Designing a nanobody against an ArpU family regulator

How does a binder grip a surface where small hydrophobic side chains and aromatic rings lie among charged and polar groups? Covering the nonpolar parts is favorable, but any polar group that loses its water needs a new partner. A largely helical site on the target, an ArpU family phage transcriptional regulator from Paenibacillus, poses this problem.

The target sequence is: MLLEAHVEVKDGDRHRVKQLLKAYPSMKAVVDISVWDHRVDQNAEYAGKCKAIERALEALPYEGKEILTRCFFEQKKDKYIYEFVLKIPKSTYDVYKSRAIHTMSSILKAANLI

The starting nanobody is: QVQLVETGGGLVQPGGSLRLSCTASGFTFEDYAFYWVRQAPGKGLEWLSGIEVDSDTTSYARSVKGRFTISRDNAKNTLYLQMNSLQPDDTAVYFCVKLDFIPGRYGYSLYWGQGTQVTVSS

A model of the two together, with the target as the first chain:
Amino acid sequence: MLLEAHVEVKDGDRHRVKQLLKAYPSMKAVVDISVWDHRVDQNAEYAGKCKAIERALEALPYEGKEILTRCFFEQKKDKYIYEFVLKIPKSTYDVYKSRAIHTMSSILKAANLI
Amino acid sequence: QVQLVETGGGLVQPGGSLRLSCTASGFTFEDYAFYWVRQAPGKGLEWLSGIEVDSDTTSYARSVKGRFTISRDNAKNTLYLQMNSLQPDDTAVYFCVKLDFIPGRYGYSLYWGQGTQVTVSS
């Protein structure tokens, strides 16, 4: 009963998730580096987004979390990840990546972050 | 050993321009994101700008957007900050920062240059 409400994921949602994940390093840096804070509303927004992204990533299987963090936070190429990090076929990688983005889209859309 | 060396600081009059460089060694430069951060006298640290591994992805603090431009040249292992329309409030030590994401947890190792002084004064 806890997951009876579902959020439909559309192609635009997947794009917005990718852009948000690409922005995570900069948002995290702003939060972590800003020790003086005359811009409290901006830092609170970024801190909230970072925490939501991190929580959503923890809901993923290991492979999904590895793929998204390597791909979007470290910006490693797909081939590097499936050949050297995970050591899985490209076809399996593509399925895992697509599932991870879909799950992230569902979670973050339900949280009104995309 | 990670090394980041900032150059290009100095004294400039209000309205002037400076270009800072950060030359990196000891790692594969193109694999990492970089940031510019400054510290004005008696103030805390202020994040200014970032450029991701995908060099097309850049970001700016509101205080510098439209005046400052971050860029990188992976072939020269060099990060740049073009600073235009400088004002006395831009007086600070400017640091190049390498961001090293730690897989498996949500944290970074930060590597800082020594900084370069920028002074904007009449």
């Amino acid at each position: 009963m806890l997951l009876e409400a579902h959020v439909e994921v559309k192609d635009g949602d997947r794009h917005r998730v990718k852009q948000l994940l690409k922005a995570y390093p900069s948002m995290k840096a702003v939060v972590d580096i800003s020790v003086w804070d005359h811009r409290v509303d901006q830092n609170a927004e970024y801190a909230g987004k970072c925490k939501a992204i991190e929580r959503a990533l923890e809901a993923l299987p290991y492979e999904g979390k590895e793929i998204l963090t390597r791909c979007f936070f470290e910006q490693k190429k797909d081939k590097y990840i499936y050949e050297f990090v995970l050591k899985i076929p490209k076809s399996t990688y593509d399925v895992y990546k697509s599932r991870a983005i879909h799950t992230m889209s569902s979670i973050l859309k339900a949280a009104n972050l995309i | 050993q990670v090394q980041l060396v900032e150059t290009g600081g100095g004294l400039v009059q209000p309205g002037g321009s400076l270009r800072l460089s950060c030359t990196a060694s000891g790692f594969t430069f193109e694999d990492y994101a970089f940031y510019w951060v400054r510290q004005a006298p008696g103030k805390g640290l202020e994040w200014l700008s970032g450029i991701e591994v995908d060099s097309d992805t850049t970001s700016y603090a509101r205080s510098v957007k439209g005046r400052f431009t971050i860029s990188r040249d992976n072939a020269k292992n060099t990060l740049y900050l073009q600073m235009n329309s400088l004002q006395p409030d831009d007086t600070a030590v400017y640091f190049c920062v390498k961001l090293d994401f730690i897989p498996g947890r949500y944290g970074y190792s930060l590597y800082w240059g020594q900084g370069t002084q920028v002074t904007v004064s009449s």

All structures and binding effects described here are predicted by computation, not measured in a laboratory. Residues are numbered sequentially along each chain, not by an antibody scheme. Each trial mutates the binder and is compared with the baseline, the best design so far.

What happens with Y108→V, which replaces a CDR3 tyrosine resting against target K28? The mutation is predicted to be deleterious. Valine touches target K28 and A29, while binder V37 loses contact with target I33. A short, branched side chain is probably a poor substitute for the broad ring.

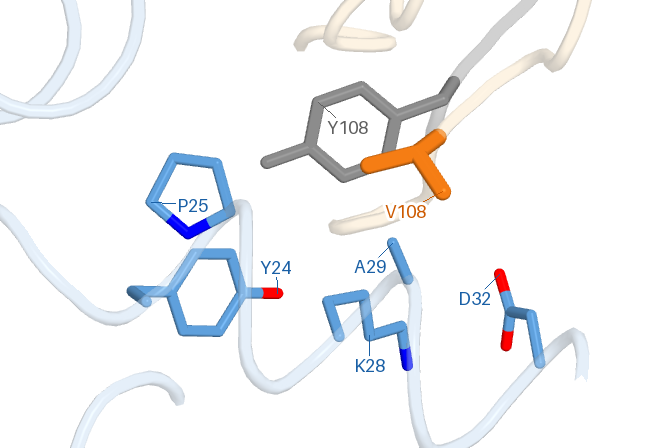
Y108→V, with the old side chain in gray, the new in orange and target residues, including K28 and A29, in blue. Only one of the repeated predictions is pictured each time, with dashes for its possible hydrogen bonds; the text follows the consensus of the predictions, so the two can differ.

How does the binder fare with V53→H in CDR2 and F101→W in CDR3, where the valine touches target Q75 and the phenylalanine meets target Y24, F73 and E74? Together they are predicted to be deleterious. H53 adds a hydrogen bond to target Q75 and W101 reaches target P25, but binder S59 loses its bond to target S26. Neither mutation can be blamed separately.

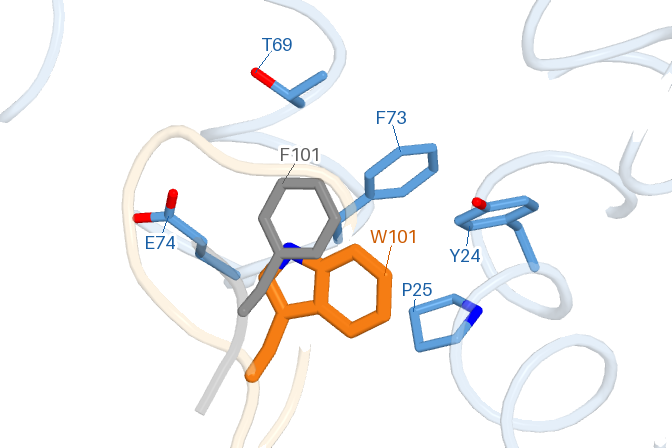
F101→W beside target Y24, P25, F73 and E74.

What if F101→W is paired with Y35→W, at a CDR1 tyrosine that lies on target A29? This pair is predicted to be beneficial and becomes the baseline. W35 spans target A29 and I33, while W101 adds contact with target P25 and a hydrogen bond to the backbone of target F73. The larger rings may cover enough surface to offset the bonds that binder E52 and S59 lose to target S26.

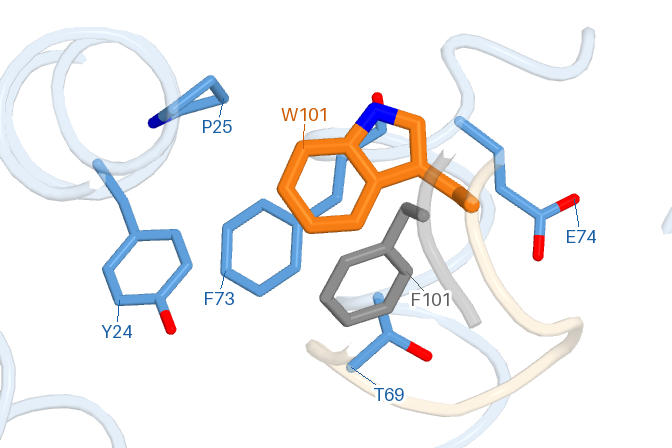
F101→W among target Y24, P25, T69, F73 and E74.

What does W101→I do, exchanging the ring that touches target Y24, P25, F73 and E74 for an aliphatic group? The predicted effect is strongly deleterious, and the variant cannot be placed reliably on the target. There are no contacts to interpret, but hydrophobic character alone seems insufficient here.

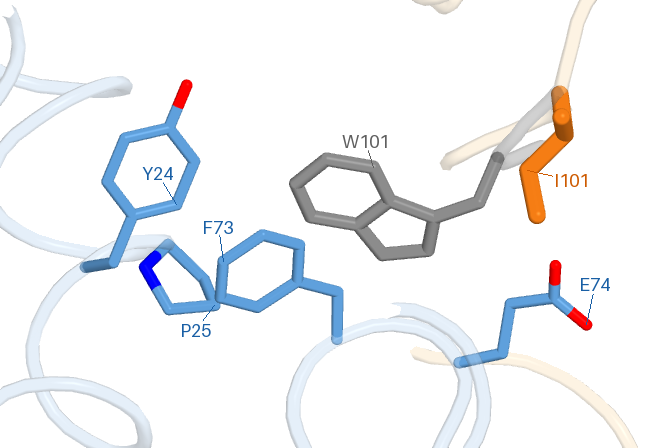
W101→I, laid onto the baseline's pose, near target Y24, P25, F73 and E74.

How about W35→Y alone, restoring tyrosine where tryptophan covers target A29 and I33? In this background it is predicted to be strongly deleterious, so W35 stays. Tyrosine hydrogen bonds to target S26 but misses I33, and binder W47 loses contact with target S26 and A29. The lost packing may outweigh the polar gain.

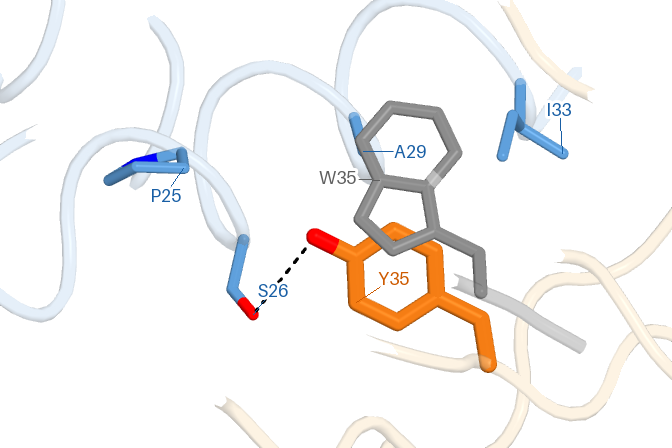
W35→Y next to target P25, S26, A29 and I33.

And what of the other reversal, W101→F, at the ring bonded to the backbone of target F73? It is predicted to be deleterious. Phenylalanine sits against target T69, F73 and E74 without that bond, and the backbone of binder G104 loses its bonds to target T69 and E74. The order of tryptophan, phenylalanine and isoleucine suggests that an aromatic ring matters most and that a larger one helps further.

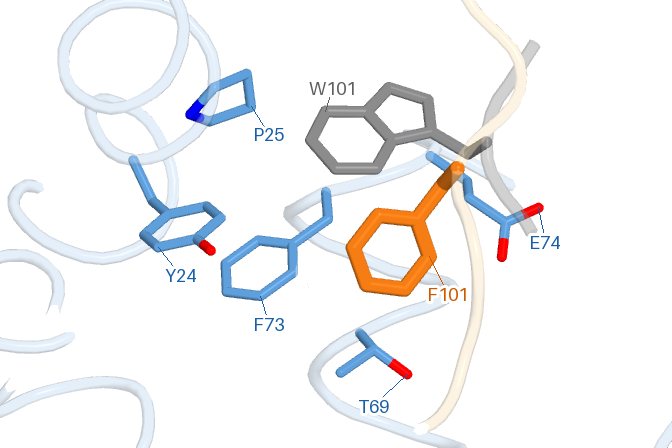
W101→F with target T69, F73 and E74.

What follows from L110→Y, at a CDR3 leucine that only grazes target I33? The mutation is predicted to be beneficial and is carried forward. Tyrosine lies against target D32 and hydrogen bonds to it. The binder also shifts, with its E52 bonding to target Q75 and its P103 meeting target R70. A hydroxyl suits a carboxylate, although the new pose may supply part of the gain.

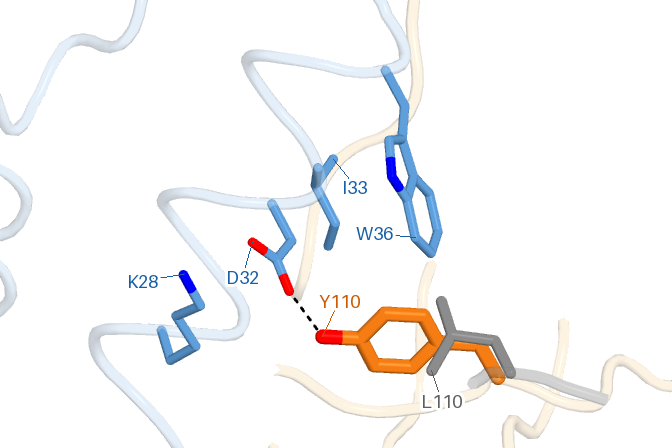
L110→Y near target K28, D32, I33 and W36.

How does Y110→N compare, offering an amide in place of the phenol that engages target D32? The prediction is deleterious. Asparagine finds no lasting partner, the pose moves again, and binder E52 and V53 lose their bonds to target Q75. The position apparently needs reach as well as polarity.

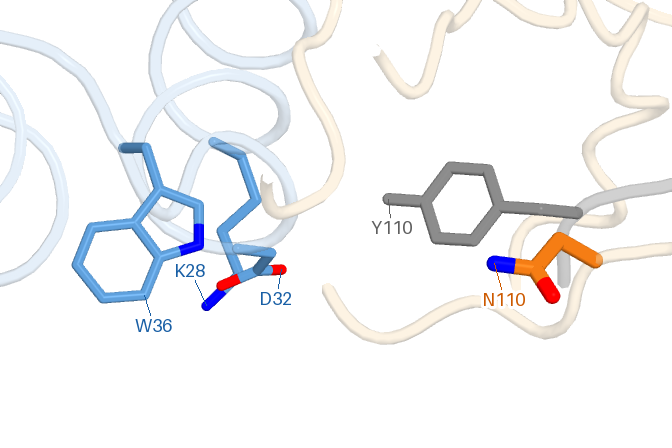
Y110→N near target K28, D32 and W36.

What is the effect of G107→A, which adds a methyl group to a CDR3 glycine just brushing target K28? It is predicted to be neutral, and the baseline keeps glycine. Alanine makes the same marginal contact, so the methyl seems to be tolerated without contributing.

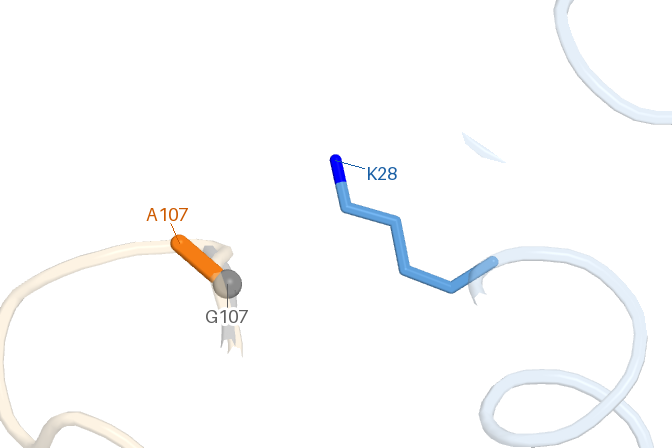
G107→A beside target K28.

What comes of V53→W, where valine touches target Q75 and bonds to it through its own backbone? Here the mutation is predicted to be deleterious. Tryptophan contacts target Q75 and K77 and bonds to the Q75 backbone. These contacts do not explain the result, though a bulky ring may fit poorly beside this target loop.

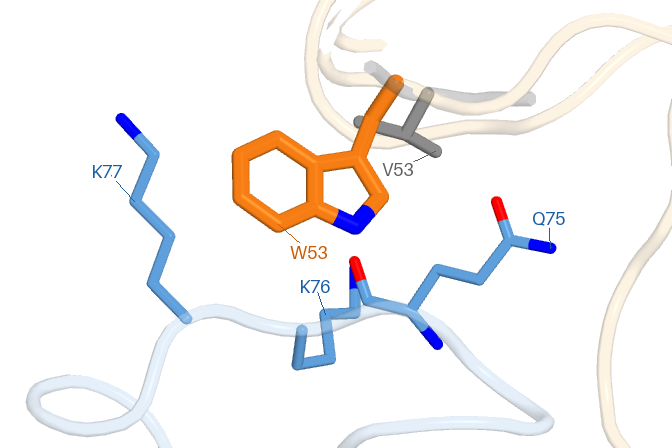
V53→W alongside target Q75, K76 and K77.

What does W35→Y do now that the binder carries Y110 and its W35 touches only target A29? This time it is predicted to be beneficial, and it enters the baseline. Tyrosine nestles against target P25, S26 and A29 and hydrogen bonds to the backbone of the first two, while binder Y110 gains contact with target A29. Only position 110 differs from the earlier attempt, so the shifted pose probably gives the hydroxyl a better seat. A mutation's value can depend on the rest of the interface.

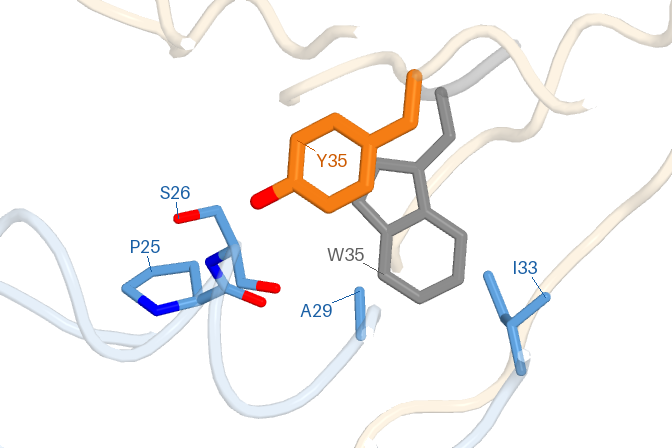
W35→Y with target P25, S26, A29 and I33.

How does E52→N fare, shortening and neutralizing the CDR2 glutamate bonded to target Q75? It is predicted to be deleterious. Asparagine still touches target Q75 but bonds to the backbone of target K22 instead, and binder Y35 loses its packing against target P25. The new bond seems not to replace the old one in value.

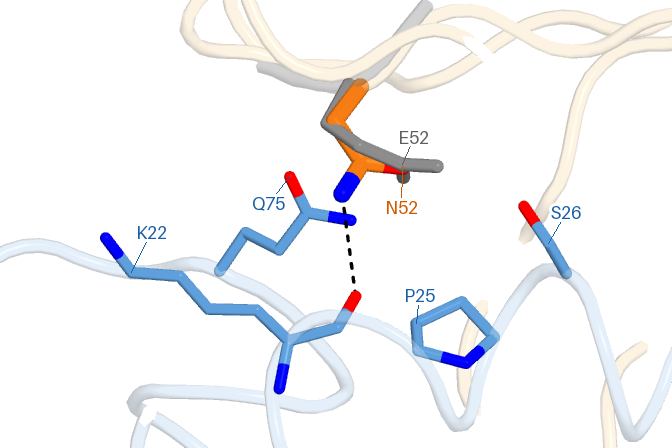
E52→N among target K22, P25, S26 and Q75.

What happens when P103→D and Y106→R put charges in CDR3, where proline rests on target R70 and tyrosine lies across target E54, L57 and E58, bonding to the last? The pair is predicted to be strongly deleterious. D103 forms a salt bridge with target R70, but R106 holds no stable contact, and the binder moves, breaking the bond between its E52 and target Q75. Matching charges apparently cannot make up for the lost fit, though the two effects are not separated.

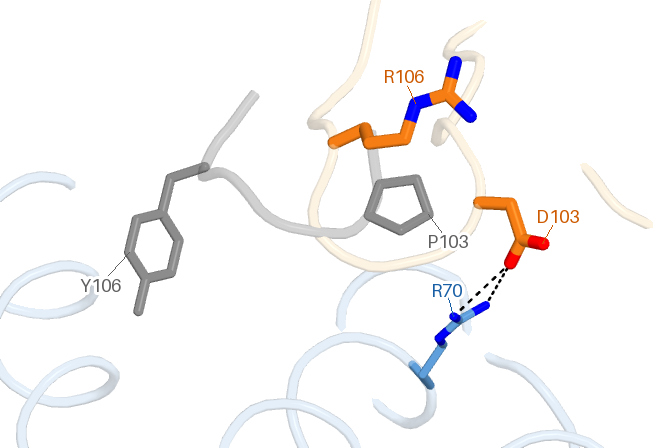
P103→D and Y106→R near target R70, with the old binder laid onto the new pose.

What about S59→G with Y108→F, where the CDR2 serine scarcely meets target S26 and the tyrosine touches target P25, K28 and F73, bonding to the F73 backbone? Removing both hydroxyls is predicted to be deleterious. Glycine makes no consistent contact, and phenylalanine keeps the packing without the bond. That lost bond is a plausible cause, but extra flexibility from glycine could also contribute.

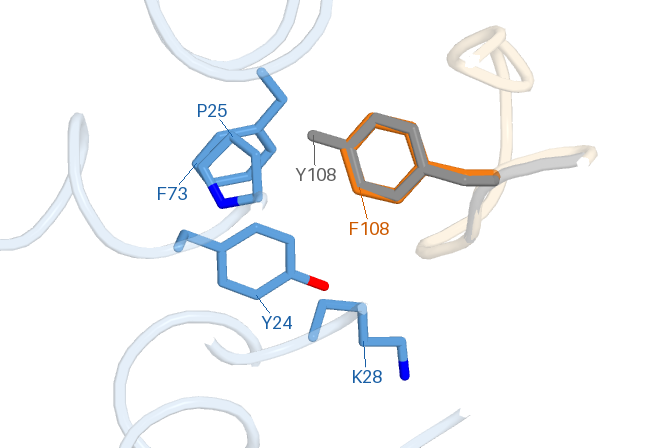
Y108→F beside target Y24, P25, K28 and F73.

What does P103→A do on its own, at the proline lying against target R70? The predicted outcome is deleterious. Alanine does not stay in touch with the target, and binder Y108 loses its packing on target F73. Proline probably both supplies contact surface and holds the loop in shape.

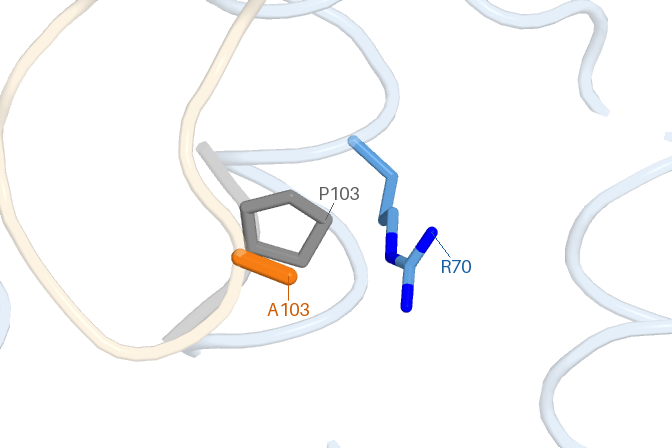
P103→A next to target R70.

How does E52→T turn out, putting a small hydroxyl side chain where glutamate bonds to target Q75? It is predicted to be deleterious. Threonine touches target Q75 without bonding, and binder Y35 loses packing against target P25 and S26. As with asparagine, the side chain may lack the length or charge to keep that bond.

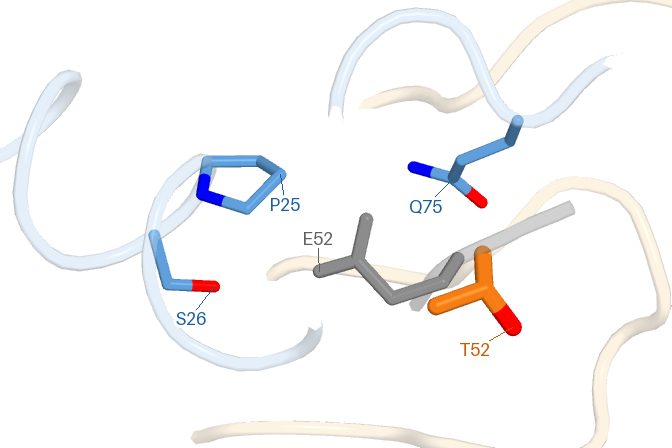
E52→T near target P25, S26 and Q75.

The best design overall differs from the start by F101→W and L110→Y, with position 35 back at tyrosine. It is predicted to bind far better than the start, and its interface is modelled with confidence.

Its sequence is: QVQLVETGGGLVQPGGSLRLSCTASGFTFEDYAFYWVRQAPGKGLEWLSGIEVDSDTTSYARSVKGRFTISRDNAKNTLYLQMNSLQPDDTAVYFCVKLDWIPGRYGYSYYWGQGTQVTVSS

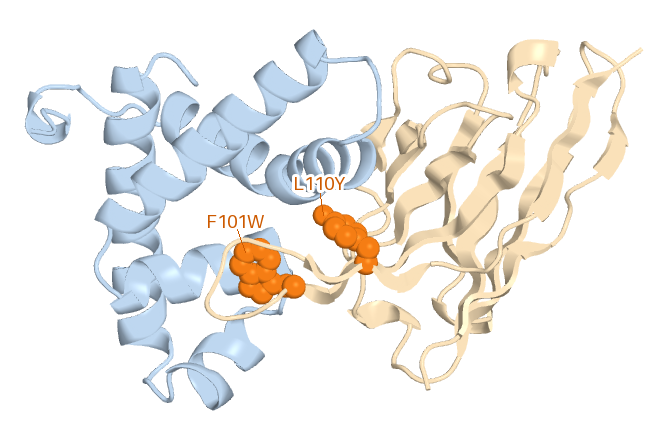
The whole final complex, with the target in pale blue, the binder in pale orange and the side chains from F101→W and L110→Y as orange spheres.

What, then, does this target want from a binder? The predictions favor aromatic side chains that cover surface while offering a polar group. In CDR3, that means tryptophan at 101 against target T69, F73 and E74, and tyrosines at 106, 108 and 110, bonded respectively to target E58, the F73 backbone and D32. Position 35 favors tyrosine when the binder has Y110, but tryptophan when it has L110. Around these rings, the predictions favor proline at 103 against target R70, with glutamate at 52 and a compact valine at 53 holding target Q75. The framework adds hydrophobic contacts with target I33 and a salt bridge from binder E46 to target R39, though no trial tests these.

The predictions argue against replacing the interface rings with smaller nonaromatic side chains, shortening residue 52, adding bulk at 53, and trading the fitted residues at 103 and 106 for charges that merely look complementary.